# Substitutions in an antibody Fv directed at GABARAPL2

The target was gamma-aminobutyric acid receptor-associated protein-like 2 (GABARAPL2).

Target sequence: MKWMFKEDHSLEHRCVESAKIRAKYPDRVPVIVEKVSGSQIVDIDKRKYLVPSDITVAQFMWIIRKRIQLPSEKAIFLFVDKTVPQSSLTMGHALREGKKMKMDYLYVAYSGENHFWLLRAIAG

Starting VH and VL, each numbered sequentially: VH: QVQLVQSGAEVKKPGSSVKVSCKASGGTDTNYVISWVRQAPGQGLEYLGWIFLDRLVTKYNEKFKGRVTITADKSTSTAYMELSSLRSEDTAVYYCARAILTMNPKKNENYWGQGTMVTVSS VL: DVVMTQSPLSLPVTLGQPASISCRSSQSLVDIDGDNYLYWFQQRPGQSPRRLIYKASNRSSGVPDRFSGSGSGTDFTLKISRVEAEDVGVYYCMQALQFPPTFGQGTKLEIK

Backbone model:
């Protein structure tokens, strides 16, 4: 997936900014949210979030649904590092488990379609 | 550790239906996909479809669409595969398989049930 | 559907010798990020399949390091550096880039 935030900001800048945010708000997770390219779901108008580390992926999914005003009958799927995170996983754990680069943001992709990414997650 | 236990062998007549169960033990998370795969005697593997237990979303191989239905009961951690309008060529061992959807490479595990022999004969 | 072609279909091997199994796909298995969605499974006699390799080259947990996967695009190889008696069985490649996942015909590995 091509992240617009990563194209707009160098790795150094993102890590410096994320580190400053975490130092100021140690109980929070700095998150970038972007739509999966080609998904038919509504684009989000805000991509930077500062979320409590103890809320779950399920609770964060609800926040995203409200932000994009997604009708209750429409599905949404969240992805971290090309995988589907457990709904009960906290955002703090998602940051620690998904982090492969120093102090970068936690990147969360969302989609209205599951078959493309979910198929790839099935086999590992 | 997670185990997938399938229902017992079945002998069926052409035109009937079969429903195979796959119960996951040792876990309570619904963030799993259960896939169904079959193997005719002396033959290779053929994919039927999957169900994502968290959202109960399914996808079927078009070869079997209209004849295969995959369901699940989250409260019992059990998935089901039903194949209708059975033919002799549906004689096979039917497997369920589960992949854990995780960001942790050490937890990237793939579990298979023991298999369920379904024999279709007149 | 993506067609997966394995060779050889029968592979008699002397204990302690290397073994190599080829798998070819009718379409590239590389995604936009460079990942190859090619998987290797082992099925021992009378048992369920077991995943050996995921994403072309990564060993599953508990798989001995004598098993290795390589290749990219449309051509993939499973190698066993020193065949042991417990390696007897049928080996399948599978693609998971496009639905439905599809398997090769299988390669039956036997001890001479």
């Amino acid at each position: 997936m091509k992240w617009m935030f990563k194209e707009d900001h160098s790795l150094e800048h993102r890590c410096v900014e994320s580190a400053k945010i975490r130092a100021k708000y140690p109980d929070r997770v700095p998150v970038i949210v972007e739509k999966v390219s080609g998904s038919q779901i509504v684009d989000i108008d805000k991509r930077k979030y500062l979320v409590p580390s103890d809320i779950t992926v399920a609770q964060f999914m609800w926040i995203i649904r409200k932000r994009i005003q997604l009708p209750s009958e429409k599905a949404i799927f969240l992805f971290v590092d090309k995988t589907v995170p457990q709904s009960s996983l906290t955002m703090g754990h998602a940051l620690r488990e998904g982090k492969k680069m120093k102090m970068d943001y936690l990147y969360v992709a969302y989609s209205g379609e599951n078959h493309f990414w979910l198929l790839r997650a099935i086999a590992g | 550790q997670v185990q997938l236990v399938q229902s017992g062998a079945e002998v069926k007549k052409p035109g009937s239906s079969v429903k195979v169960s796959c119960k996951a033990s040792g876990g309570t998370d619904t963030n799993y996909v259960i896939s169904w795969v079959r193997q005719a005697p002396g033959q290779g593997l053929e994919y039927l479809g999957w169900i994502f237990l968290d959202r109960l979303v399914t996808k079927y191989n078009e070869k079997f669409k209209g004849r295969v239905t995959i369901t699940a009961d989250k409260s019992t951690s059990t998935a089901y595969m039903e194949l209708s309008s059975l033919r002799s060529e549906d004689t096979a061992v039917y497997y369920c398989a589960r992949a854990i959807l995780t960001m942790n490479p050490k937890k990237n595990e793939n579990y298979w049930g023991q298999g369920t022999m379904v024999t279709v004969s007149s | 559907d993506v067609v997966m072609t394995q060779s050889p279909l029968s592979l008699p091997v002397t204990l302690g010798q290397p073994a190599s199994i080829s798998c070819r796909s009718s379409q590239s298995l590389v995604d936009i990020d460079g990942d190859n969605y090619l998987y290797w499974f082992q099925q021992r006699p009378g048992q369920s399949p077991r995943r050996l390799i995921y994403k072309a080259s990564n060993r599953s947990s508990g798989v001995p390091d004598r098993f290795s996967g390589s290749g990219s695009g449309t051509d993939f190889t499973l190698k066993i550096s020193r065949v042991e008696a417990e390696d007897v069985g049928v080996y399948y490649c599978m693609q998971a880039l496009q639905f439905p996942p599809t398997f090769g015909q299988g390669t039956k590995l036997e001890i001479k």

Binding was never measured; all structures and outcomes were computational predictions.

Round 1. VH p.Asn104Asp replaced a CDR-H3 residue that grazed target Glu97. Given this substitution, the binder was predicted to bind far better, and it became the reference. The pose shifted and Asp104 packed against target Lys82, whose positive charge plausibly favored the carboxylate.

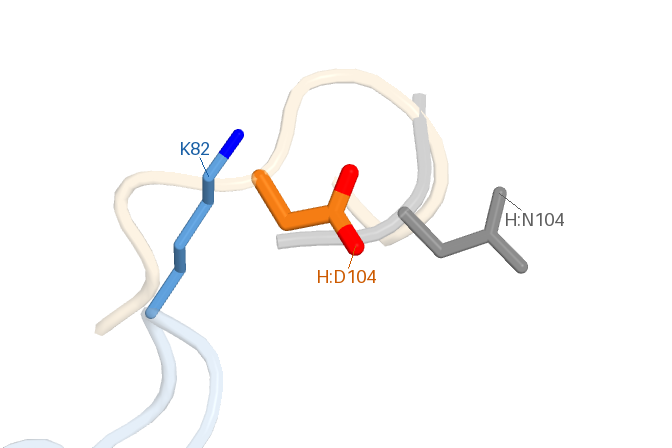
VH p.Asn104Asp (old side chain gray, new orange) beside target Lys82 (blue), with the old binder superimposed on the new pose. In every panel, a dashed line is a polar contact in that particular model; a bond that most other predictions lack is treated as absent in the text.

Round 2. VH p.Leu101Ala accompanied VL p.Met94Leu. The original leucine contacted target Phe77, Val84 and Leu118; the methionine grazed Ala123. Relative to the reference, the pair made a roughly equivalent predicted binder and was not retained. Ala101 kept the backbone hydrogen bond with target Val84 and Leu94 reached Ile122, perhaps offsetting lost packing.

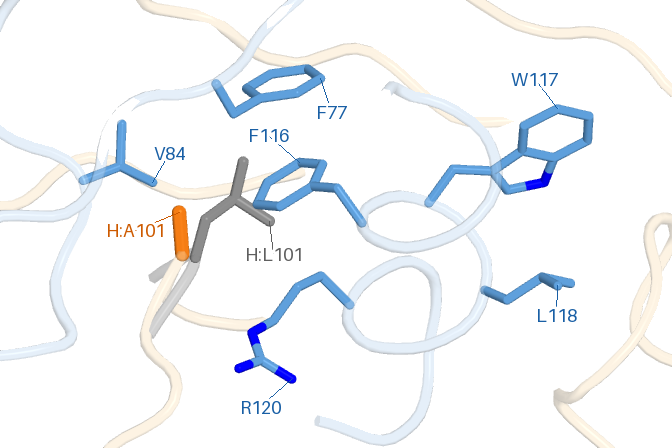
VH p.Leu101Ala with target Phe77, Val84, Phe116 and Leu118.

Round 3. VH p.Thr30Leu and VH p.Met103Val replaced, respectively, a hydrogen-bond partner of target Gln86 and a side chain lying against Val36 and Phe79. When they were tried, modelled binding dropped sharply. Leu30 lost the hydrogen bond, and Val103 packed only against target Lys82, probably lacking the reach for the hydrophobic patch.

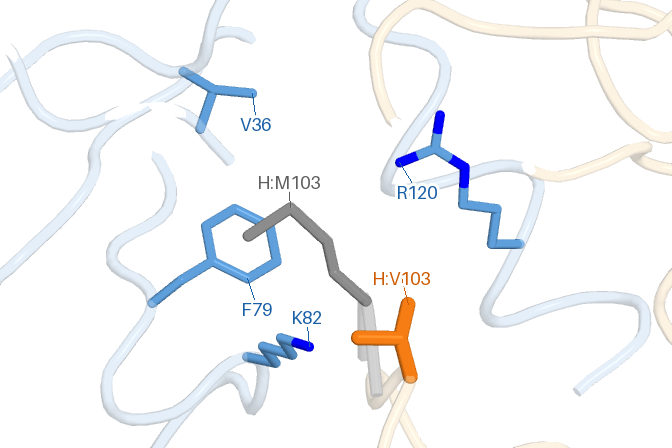
VH p.Met103Val with target Val36, Phe79 and Lys82.

Round 4. VH p.Ala99Lys and VH p.Asn110Gln altered CDR-H3, where the alanine brushed target Ala121 and the asparagine had no stable contact. The pair probably left the binder binding more tightly, by prediction, and was carried forward. Lys99 hydrogen-bonded to the target's Ala121 backbone and packed against Ile122, while Gln110 skimmed Ile122 and Ala123. An amine may suit the exposed carbonyls at this helix end.

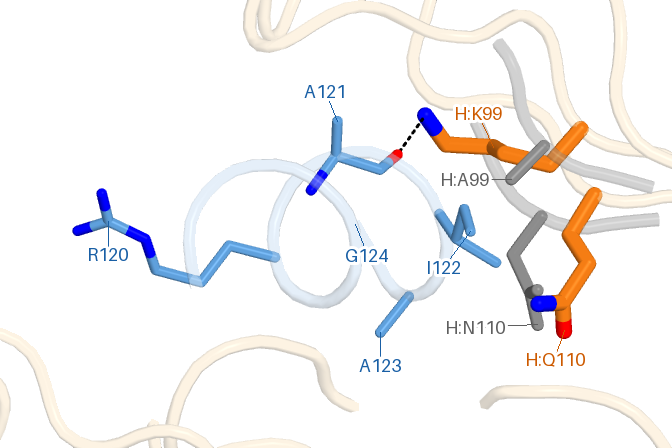
VH p.Ala99Lys and p.Asn110Gln with target Ala121, Ile122 and Ala123.

Round 5. VH p.Asp54Asn accompanied VL p.Leu97Val. The CDR-H2 aspartate hydrogen-bonded to the side chain and backbone of target Ser87; the leucine grazed Phe116 and Leu119. Checked in silico, the pair looked like a large downgrade. Asn54 still bonded to target Ser87, but its backbone partner became Pro85, suggesting that this loop preferred a carboxylate. Val97 remained peripheral.

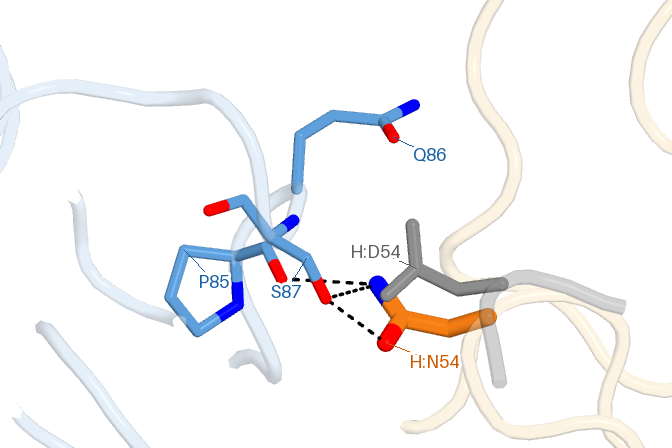
VH p.Asp54Asn with target Pro85, Gln86 and Ser87.

Round 6. VH p.Val33Tyr and VH p.Leu101Thr replaced a valine touching target Ile122 and a leucine touching Phe77, Val84, Leu118 and Ala121. Against the reference, the variant lost on predicted affinity. Tyr33 still met target Ile122, but the pose shifted and Thr101 touched only Val84, without the backbone hydrogen bond. Since alanine had preserved that bond, its loss possibly mattered more than side-chain size.

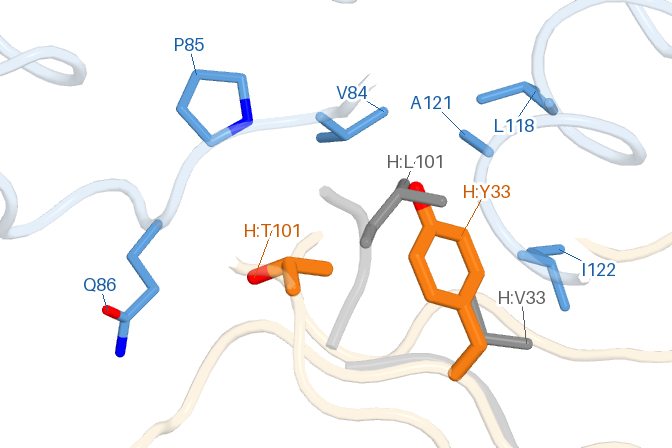
VH p.Val33Tyr and p.Leu101Thr with target Val84, Leu118 and Ile122, the old binder superimposed on the new pose.

Round 7. VH p.Asn31Thr accompanied VH p.Met103Trp. The asparagine hydrogen-bonded to the target's Val84 backbone; the methionine lay against Trp117 and Ala121. Given both, the binder was expected to bind far worse. Thr31 lost that bond and Trp103 packed against target Phe79 and Lys82 instead; either change could have been responsible.

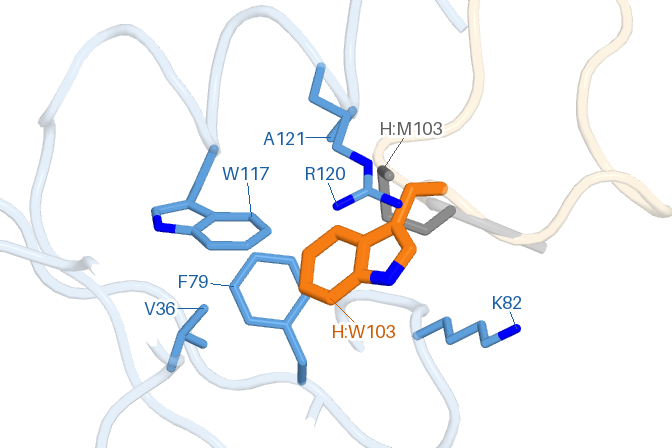
VH p.Met103Trp with target Phe79, Lys82, Trp117 and Ala121.

Round 8. VH p.Val57Ile changed a CDR-H2 contact with target Ala75 and Phe77, and VL p.Pro101Leu a CDR-L3 contact with Leu119. Relative to the reference, they made a better predicted binder, and both were kept. Each retained its partners, so the larger aliphatic side chains may simply have fitted these nonpolar surfaces more closely.

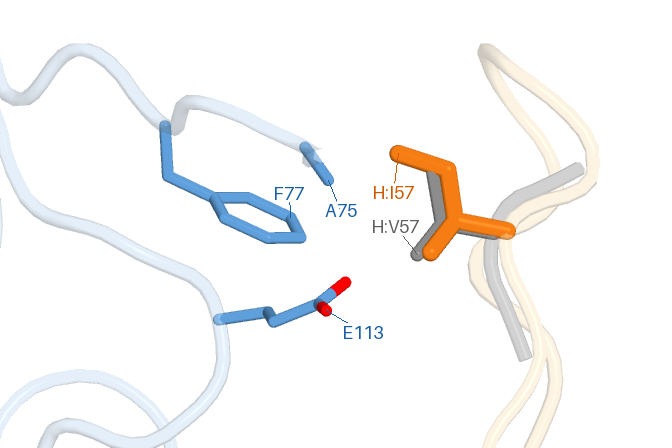
VH p.Val57Ile with target Ala75, Phe77 and Glu113.

Round 9. VL p.Met94Asp and VL p.Phe99Trp altered CDR-L3, where the methionine brushed target Ala123 and the phenylalanine rested on Leu119. When they were tried, computed binding fell. Trp99 still met target Leu119, while Asp94 found no lasting target partner, possibly leaving an unsatisfied charge.

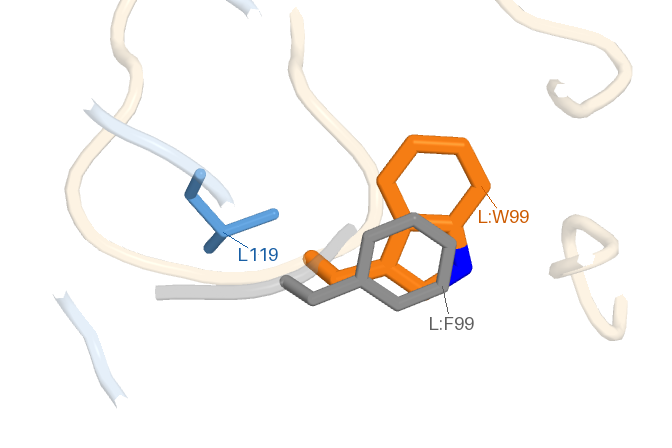
VL p.Phe99Trp with target Leu119.

Round 10. VH p.Met103Phe accompanied VL p.Ile32Asp. The methionine contacted target Phe79, Lys82, Trp117, Arg120 and Ala121; the isoleucine contacted Ser37 and Phe116. By prediction, the pair probably left the binder binding less tightly. Phe103 stopped packing against target Lys82 and Arg120, and Asp32 disengaged, so reduced packing was the likely cost.

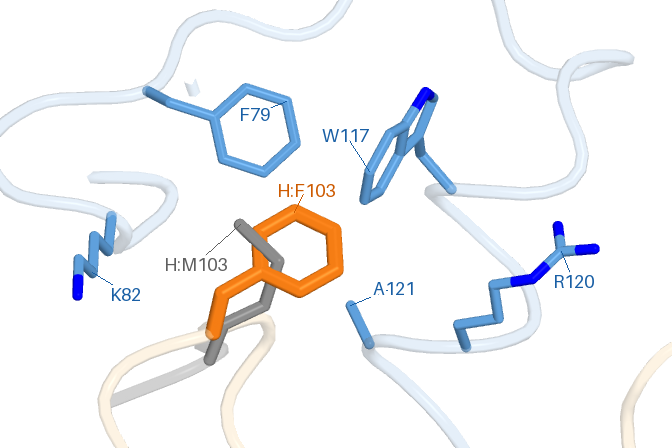
VH p.Met103Phe with target Phe79, Trp117 and Ala121.

Round 11. VL p.Ala96Phe and VL p.Phe99Leu replaced an alanine grazing target Leu119 and Ala123 and a phenylalanine against Leu119. In silico, this looked like a downgrade. Phe96 engaged target Leu119, Ile122 and Ala123, and Leu99 kept Leu119. However, VH Trp50 lost target Leu118 and VL Leu101 lost Leu119, suggesting crowding.

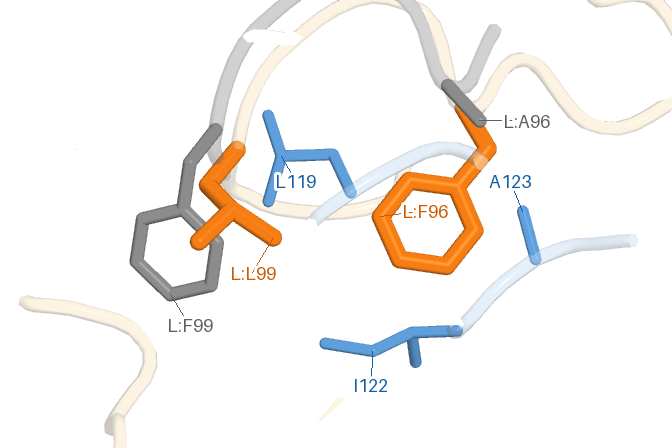
VL p.Ala96Phe and p.Phe99Leu with target Leu119, Ile122 and Ala123.

Round 12. VH p.Thr30Gln and VH p.Lys99Val replaced residues hydrogen-bonded to target Gln86 and Ala121, respectively. Against the reference, the variant lost heavily on predicted affinity. Gln30 only skimmed target Gln86, and Val99 kept Ile122 but lacked an amine, so the missing hydrogen bonds probably contributed.

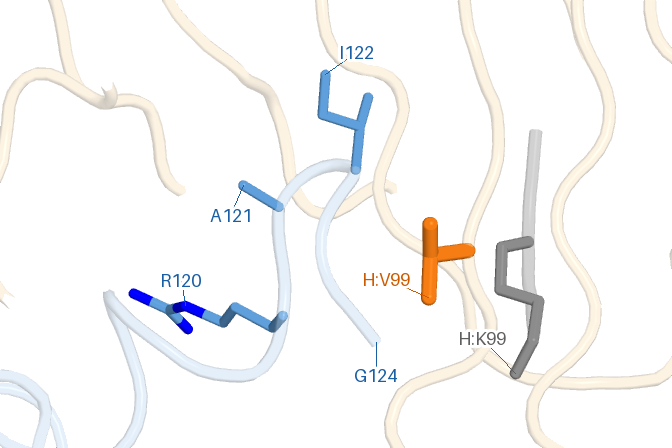
VH p.Lys99Val with target Ala121 and Ile122.

Round 13. VH p.Asn31Leu accompanied VL p.Asp35Glu. The asparagine bonded to the target's Val84 backbone; the CDR-L1 aspartate formed a salt bridge with Arg120. Given both, the binder was predicted to bind far worse. Leu31 packed along target Val84 to Gln86 and Glu35 lost contact; nonpolar packing apparently could not replace the polar interactions.

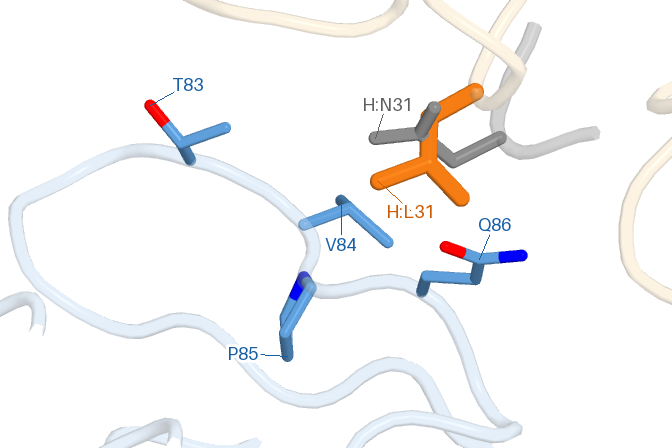
VH p.Asn31Leu with target Val84, Pro85 and Gln86.

Round 14. VH p.Thr102Tyr and VL p.Tyr37Glu replaced a threonine hydrogen-bonded to target Lys82 and Thr83 and a tyrosine bonded to Arg120. Relative to the reference, they made a much poorer predicted binder. Tyr102 had only a bond from its backbone to target Thr83, a loss that the new salt bridge from Glu37 to target Arg120 seemingly could not offset.

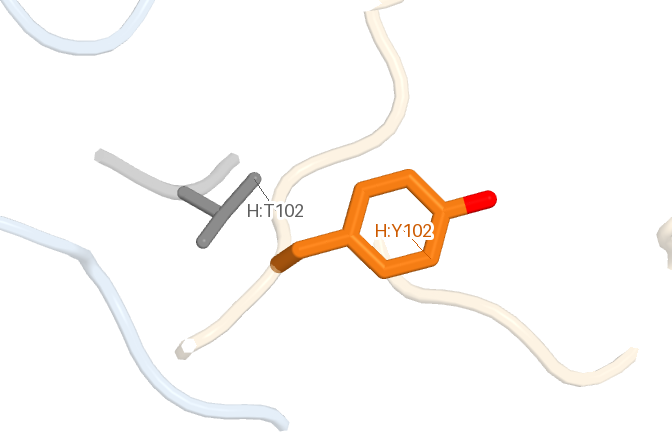
VH p.Thr102Tyr, with the old binder superimposed on the new pose and no target residue near enough to draw.

Round 15. VH p.Val33Asn accompanied VH p.Met103Trp. The valine touched target Ile122; the methionine lay among Phe79, Lys82, Trp117, Arg120 and Ala121. When they were tried, modelled binding fell steeply. Asn33 kept target Ile122 and Trp103 lost only Ala121, so the contacts did not explain so large an effect.

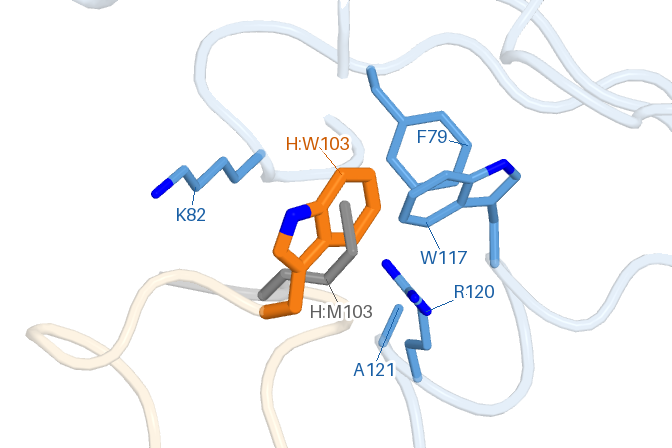
VH p.Met103Trp with target Phe79, Trp117, Arg120 and Ala121.

Round 16. VH p.Asp54Ser and VH p.Met103Trp replaced the aspartate bonded to target Ser87 and the methionine between Phe79 and the Trp117 helix. Against the reference, the variant lost greatly on computed affinity. Ser54 made no stable contact, and Trp103 traded target Arg120 and Ala121 for Val36. Serine was perhaps too short and tryptophan too bulky.

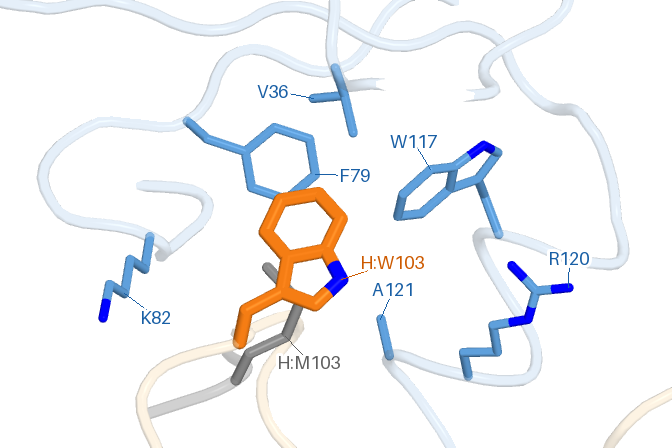
VH p.Met103Trp with target Val36, Phe79, Lys82 and Trp117.

The best design overall, from round 8, combined VH p.Val57Ile, p.Ala99Lys, p.Asn104Asp and p.Asn110Gln with VL p.Pro101Leu. Its interface was confidently modelled, and it was predicted to bind far better than the start.

Final sequence: VH: QVQLVQSGAEVKKPGSSVKVSCKASGGTDTNYVISWVRQAPGQGLEYLGWIFLDRLITKYNEKFKGRVTITADKSTSTAYMELSSLRSEDTAVYYCARKILTMDPKKNEQYWGQGTMVTVSS VL: DVVMTQSPLSLPVTLGQPASISCRSSQSLVDIDGDNYLYWFQQRPGQSPRRLIYKASNRSSGVPDRFSGSGSGTDFTLKISRVEAEDVGVYYCMQALQFPLTFGQGTKLEIK

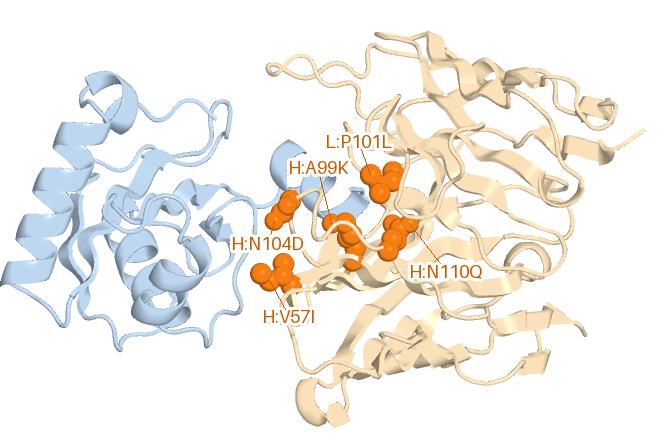
The final complex, with the target pale blue, the binder pale orange and substituted side chains as orange spheres.

The predictions favored polar partners along the target's Lys82 to Ser87 loop: VH Thr30, Asn31, Asp54 and Thr102, with backbone pairing from VH Leu101 and Met103. VH Asp104 gave the only gain traceable to a single substitution, although its contact did not persist. The target's nonpolar strand and terminal helix suited hydrophobic VH Val33, Trp50, Ile57 and flexible Met103, together with VL Phe99 and Leu101. VH Lys99 bonded to the helix end, while VL Asp31, Asp33, Asp35 and Tyr37 surrounded target Arg120. Although paired substitutions obscured individual effects, the predictions disfavored removing the loop's hydrogen bonds, placing aromatic or β-branched residues at VH 103, crowding CDR-L3, and exchanging hydrophobic VL residues for aspartate.